Client: My target is a bacterial peptidase, or possibly one domain of it: MIQSFQHKGLRLFFENEDTAKLPAAHTNRIRNILTRLEFAKSLEDIGTPGSRLHSLSGKLKGFYAVNVSGNWRIIFRFEHGNAYDVDYLDYH

My starting binder is this nanobody: QLQLVESGGGLVQAGGSLRLSCTASGSTKMMGWFRQGPGKEREFVAVIYLVSGDTYYVDSVKGRFTISRDNAKNTLYLQMNSLKSEDTAVYYCAAKAYGELGVRYWGKGTRVTVSS

Predicted starting complex, target first:
């Protein structure tokens, strides 16, 4: 289950289907990723072909990332079936 | 308070079909089906988002199960075809209301038994 967000636009979208703070071209992909995060029991349930699920390092150590489009990522912490600090950012 | 009432469970032979129904007492943002098999944790089966109409399925049911909604009747359906013994479970209707972080509303469940 998703327990927290860092990104207010993701939270509004997740709670209310409010797309005002997100690119329209990404909303279907973002919804798919958020749905998997909400219902995942393990990391294997989050990754899909082409999502490139991977762990991050440096300042983002402890986070995982999945691709949305281009350089855009959804990042999150994941522990015991729960997702934390879910964020949406342009990551190079 | 949002209330969810499931129906349509029963005993069916492998390869058979069932249709589950769930009536909601109020507005929902997203509705779905979950299931819990004997000795297993509850697992996601399918969801539908009310506004977009987008649907998502767990891989094990893709192509066999179809989630749909009748907005006029405020009713969620799960058409289950080509049933397998692995589909034996208690099936729960679930919903997420607007302004809520996650799924908060659950039905009491309806039992599906698939015999060989």
């Amino acid at each position: 289950m998703i327990q927290s967000f860092q990104h207010k636009g993701l939270r509004l979208f997740f709670e209310n289907e409010d797309t005002a703070k997100l690119p329209a071209a990404h909303t279907n992909r973002i919804r798919n990723i958020l749905t998997r995060l909400e219902f995942a029991k393990s990391l294997e349930d989050i990754g899909t072909p082409g999502s490139r699920l991977h762990s991050l390092s440096g300042k983002l150590k402890g986070f995982y990332a999945v691709n949305v489009s281009g350089n855009w990522r959804i990042i999150f912490r994941f522990e015991h079936g729960n997702a934390y600090d879910v964020d949406y950012l342009d990551y190079h | 308070q949002l209330q969810l009432v499931e129906s349509g469970g029963g005993l069916v032979q492998a390869g058979g079909s069932l249709r589950l129904s769930c009536t909601a007492s109020g507005s929902t943002k997203m509705m779905g089906w979950f299931r819990q098999g004997p000795g297993k944790e509850r697992e996601f089966v399918a969801v539908i988002y009310l506004v977009s109409g987008d649907t998502y399925y767990v891989d094990s049911v893709k192509g066999r199960f179809t989630i749909s909604r009748d907005n006029a009747k405020n009713t969620l359906y799960l058409q289950m075809n080509s049933l397998k013994s692995e589909d034996t479970a208690v099936y729960y209707c679930a919903a997420k209301a607007y302004g809520e972080l996650g799924v908060r509303y659950w039905g009491k469940g309806t039992r599906v038994t698939v015999s060989s």

How does it sit on the target?

Consultant: It has no reliably predicted pose. All structures and outcomes here come from a structural model, so they are plausible but unconfirmed by experiment. Numbering runs sequentially along each chain, not by an antibody scheme. Each mutant is built on and compared with the incumbent, the best design so far.

Client: If we make L101Q and G102V in the binder, do we lose affinity?

Consultant: Yes, predicted affinity falls. One substitution makes a hydrophobic side chain polar, and the other replaces flexible glycine with branched valine. Neither design docks convincingly, so contacts cannot explain the loss. The start remains the incumbent.

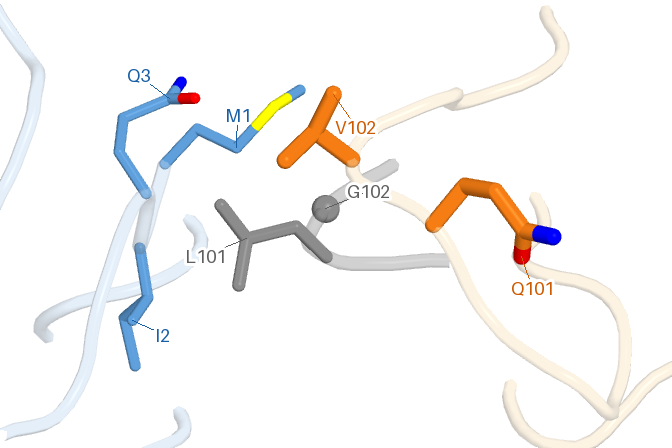
L101Q and G102V near target M1, I2 and Q3, with the old binder laid onto the new pose (old side chains gray, new ones orange, target residues blue). In every panel, a dashed line is a polar contact in that particular model; some don't hold up in repeat predictions, and the text doesn't count them.

Client: Can you tell me whether V51I damages the interface?

Consultant: No, binding likely holds. Isoleucine adds one carbon to a similar branched side chain, and the pose stays uncertain. The substitution is set aside.

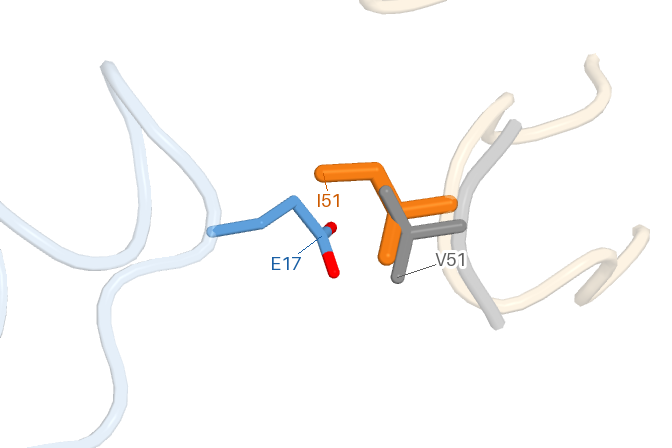
V51I beside target E17.

Client: State how L50W and Y98F alter the interaction.

Consultant: They leave the predicted interaction about the same. In this mutant, binder F98 rests against target N16, while W50 finds no lasting partner. The start offers no dependable contacts for comparison, and it stays the incumbent.

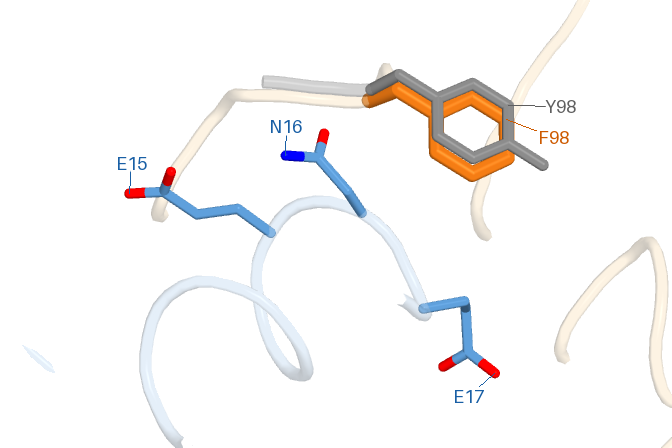
Y98F near target E15, N16 and E17.

Client: Would K29V help or hurt?

Consultant: Help, the model predicts. The binder now has a defined pose, with V29 just grazing target E15 and E17. So little contact hardly explains the gain, especially as lysine might seem the natural partner for glutamates. This mutant becomes the incumbent.

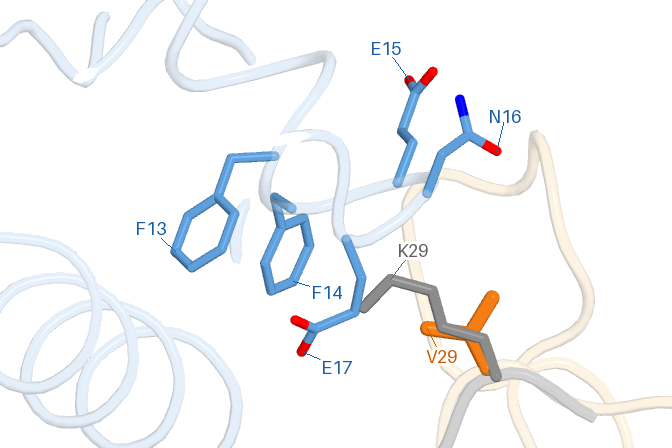
K29V beside the target stretch from F13 to E17.

Client: Is V51I with R104Y a neutral change?

Consultant: No, it's predicted to be beneficial. Neither old residue holds a steady contact. Now binder I51 lies against target E17 and hydrogen-bonds to it through the backbone, as do binder L50 and S52. Binder Y104 meets target M1, E38 and F39 and hydrogen-bonds to E38, while binder V103 leaves F39. A ring with a hydroxyl plausibly suits that partly greasy, partly polar patch, but the credit cannot be divided. Both substitutions are kept.

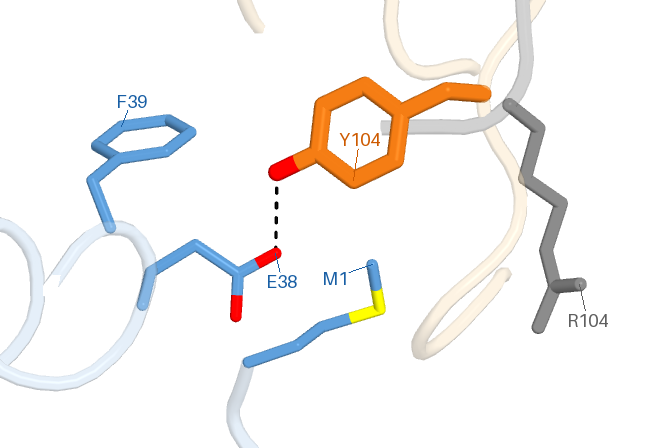
R104Y among target M1, E38 and F39.

Client: Gain, loss or no change from L50K with Y56Q?

Consultant: No real change is predicted. Binder position 50 keeps its backbone bond to target E17, which needs no particular side chain. Binder Y56 lies against target R31, N32 and T35 and bonds to the N32 backbone. Glutamine gives up R31 and that bond but hydrogen-bonds to T35, perhaps a fair exchange. Neither is adopted.

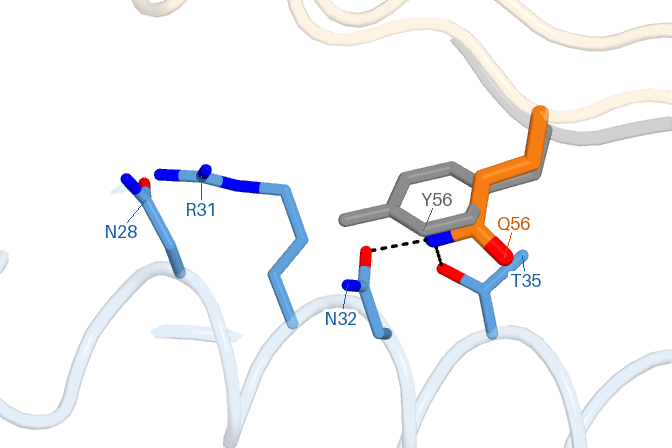
Y56Q facing target N28, R31, N32 and T35.

Client: If we make Y56N, do we lose affinity?

Consultant: Yes, modelled affinity falls. Asparagine retains only target T35, apparently too short to cover the helix as tyrosine or glutamine does. Binder G99 and L101 also lose contacts with target E15. Y56 stays.

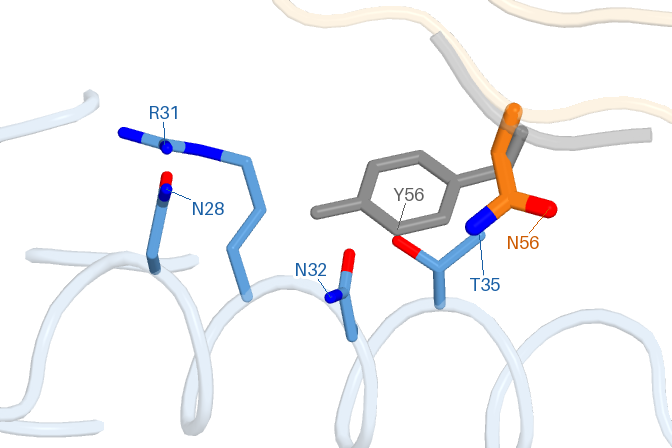
Y56N facing target N28, R31, N32 and T35.

Client: Can you tell me whether V29H with L101T damages the interface?

Consultant: No, binding likely holds. Where binder V29 touches target N16, histidine adds E15, E17 and a hydrogen bond to the F14 backbone. Binder T101 loses leucine's contact with target F14 but reaches I2 and bonds to E15. Binder K96 also gains a salt bridge to target E38. The new polar bonds may only offset lost hydrophobic packing, and the incumbent stands.

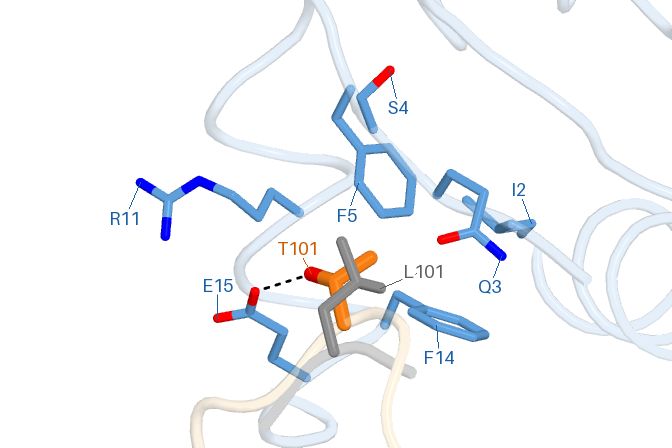
L101T among target I2, F5, F14 and E15.

Client: State how Y49R and Y104R alter the interaction.

Consultant: The predicted interaction is greatly diminished, and no reliable pose survives. In the incumbent, binder Y49 sits against target E17 and R31 and bonds to T35, while binder Y104 covers target M1, E38 and F39. Both rings go at once, and an arginine at 49 may repel target R31, though neither substitution can be blamed alone. Both are rejected.

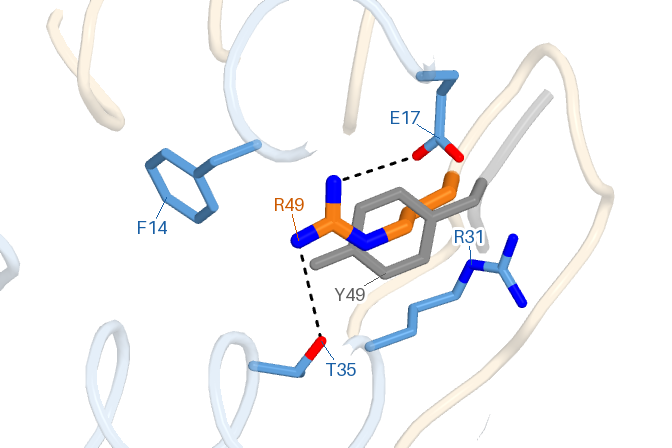
Y49R with target F14, E17, R31 and T35.

Client: Would Y49W help or hurt?

Consultant: Help, by a large predicted margin. Tryptophan preserves tyrosine's contacts with target E17 and R31 and its hydrogen bond to T35, and also reaches F14. The larger ring probably buries more hydrophobic surface while still offering a donor. Binder K96 now touches target F14 too, and binder S52 bonds to target R31. W49 is carried forward.

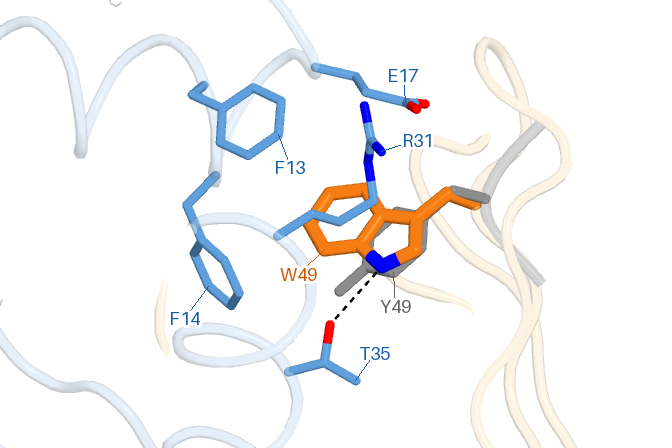
Y49W among target F13, F14, E17, R31 and T35.

Client: Is D54A neutral as far as binding goes?

Consultant: Yes, neutral in the model. Binder D54 forms a salt bridge with target R31, which alanine only brushes. Meanwhile binder Y56 shifts from target R36 to R31 and N32, which may compensate. The incumbent keeps D54.

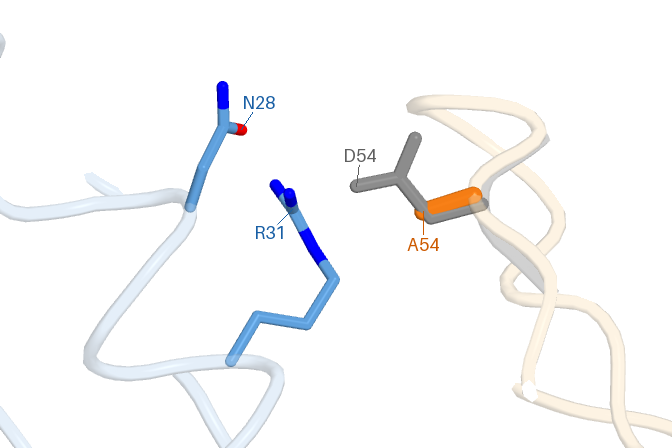
D54A near target N28 and R31.

Client: Gain, loss or no change from L50W alone?

Consultant: A predicted gain. Either residue bonds to target E17 only through its backbone. Elsewhere, binder M30 gains contact with target F14, and binder S52 loses its bond to target R31. The bulky ring may adjust how the binder sits, but its own contacts don't explain the result. W50 joins the incumbent.

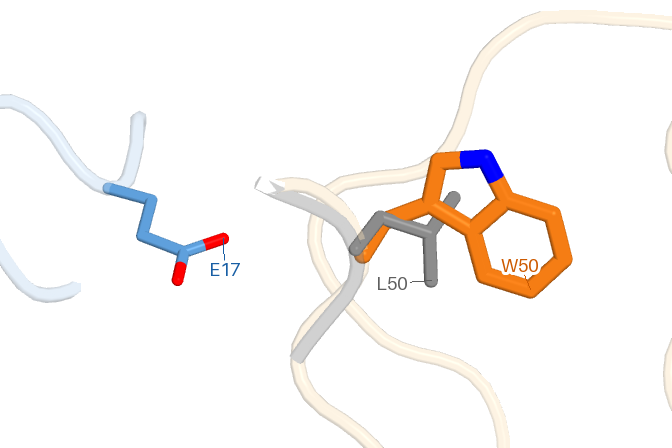
L50W beside target E17.

Client: If we now make W49Y, do we lose affinity?

Consultant: Yes, computed affinity falls. Tyrosine still bonds to target T35 but no longer reaches F14, and binder M30 loses F14 as well. This supports the idea that covering F14 is tryptophan's advantage. W49 stays.

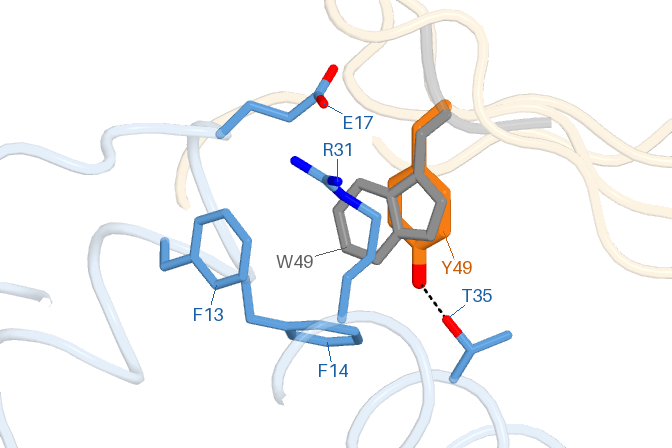
W49Y among target F13, F14, E17, R31 and T35.

Client: Can you tell me whether V29Q with G99H damages the interface?

Consultant: No, binding likely holds. Binder position 29 trades target E17 for E15 while staying on N16. Binder H99 keeps glycine's backbone bonds to target E15 and N16 and adds a side-chain bond to N16, but binder W50 loses its bond to E17. These changes may cancel, and neither substitution is retained.

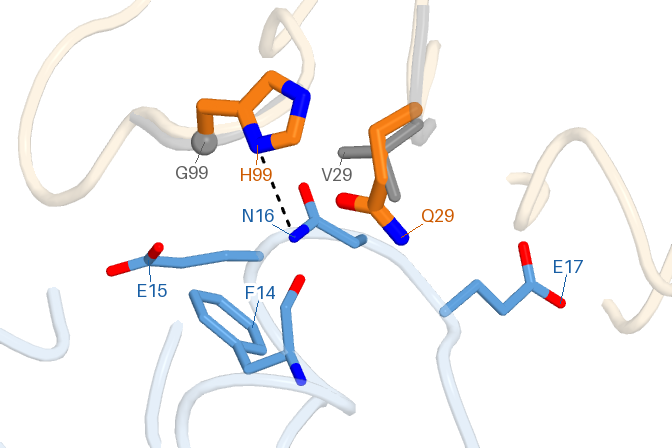
V29Q and G99H along target F14, E15, N16 and E17.

Client: State how Y98P and G102T alter the interaction.

Consultant: The predicted interaction is enhanced. Binder Y98 leans on target N16, whereas proline only skims E15 and N16. Binder G102 scarcely reaches target M1 and I2, whereas threonine settles against M1 and Q3. Nearby, binder L101 and Y104 lose target I2 and F39 respectively. Proline may stiffen the binder loop and threonine may fill a gap, but their effects aren't separated. Both are kept.

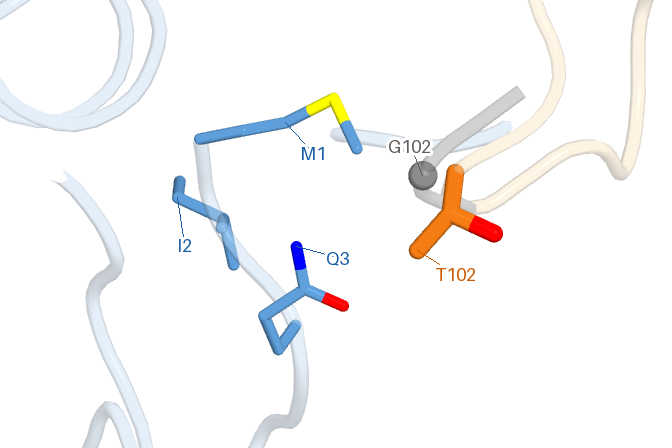
G102T near target M1, I2 and Q3.

Client: Would W49N help or hurt?

Consultant: Hurt, according to the prediction. Asparagine bonds to target E17 and still touches R31, but gives up F14 and the bond to T35. Binder M30 also leaves F14, and W50 loses its backbone bond. A small amide seems unable to span this site, so W49 remains.

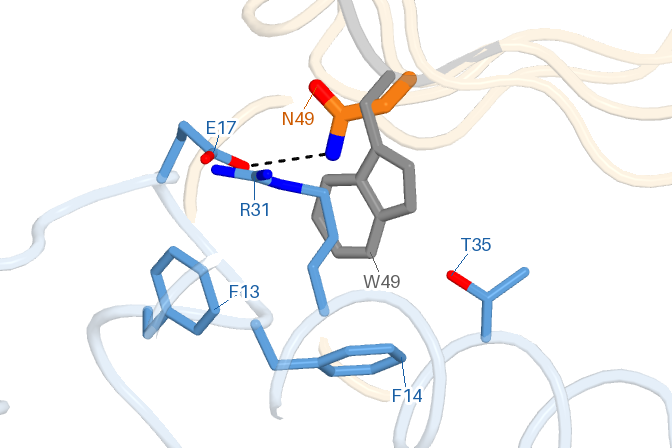
W49N among target F13, F14, E17, R31 and T35.

Client: Is S52A with G99N a neutral change?

Consultant: Yes, it's expected to be neutral. Removing the binder's serine hydroxyl costs hydrogen bonds to target E17 and R31, though alanine still touches R31. Binder N99 adds a bond to target N16. Both positions keep their backbone bonds, which may matter more here. The incumbent is unchanged.

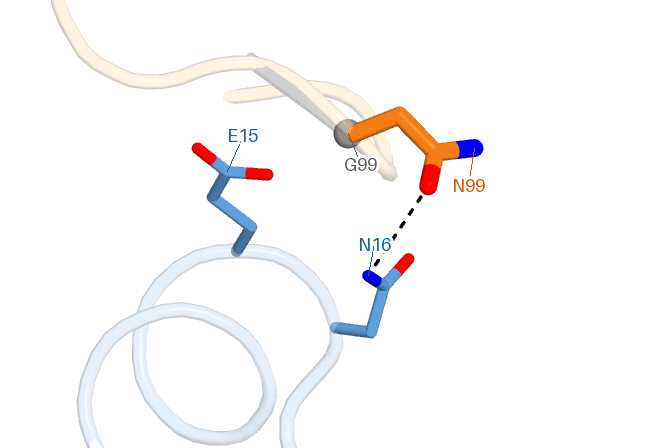
G99N beside target E15 and N16.

Client: Which design comes out best overall?

Consultant: The one carrying K29V, Y49W, L50W, V51I, Y98P, G102T and R104Y. It has a confidently modelled interface and is predicted to bind far better than the start. Its sequence is: QLQLVESGGGLVQAGGSLRLSCTASGSTVMMGWFRQGPGKEREFVAVIWWISGDTYYVDSVKGRFTISRDNAKNTLYLQMNSLKSEDTAVYYCAAKAPGELTVYYWGKGTRVTVSS

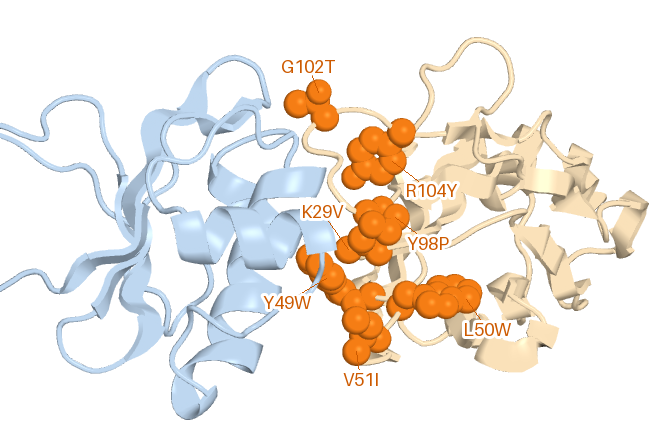
The final complex, with the target pale blue, the binder pale orange and side chains that differ from the start as orange spheres.

Client: What does this target want from a binder?

Consultant: Most clearly, the predictions favor tryptophan at binder position 49, spanning target F14, E17 and R31 while bonding to T35. They also favor backbone hydrogen bonds from binder 50 to 52 onto target E17, and from binder 99 onto target E15 and N16. Side chains at 52 and 99 appear fairly free to vary, while tryptophan at 50 seems to help indirectly.

Hydrophobic contacts surround these bonds. Binder M30 and L101 cover target F14, and binder F34, F44, V47 and Y56 gather around target F39. The favored design also has tyrosine at 104 bonding to target E38, proline at 98 and threonine at 102, though each arrives in a paired substitution.

The predictions argue against a smaller residue at 49, asparagine at 56 and arginines at 49 and 104 together. Extra polar bonds around positions 29, 99 and 101 bring no evident gain, and the salt bridge from binder D54 appears dispensable.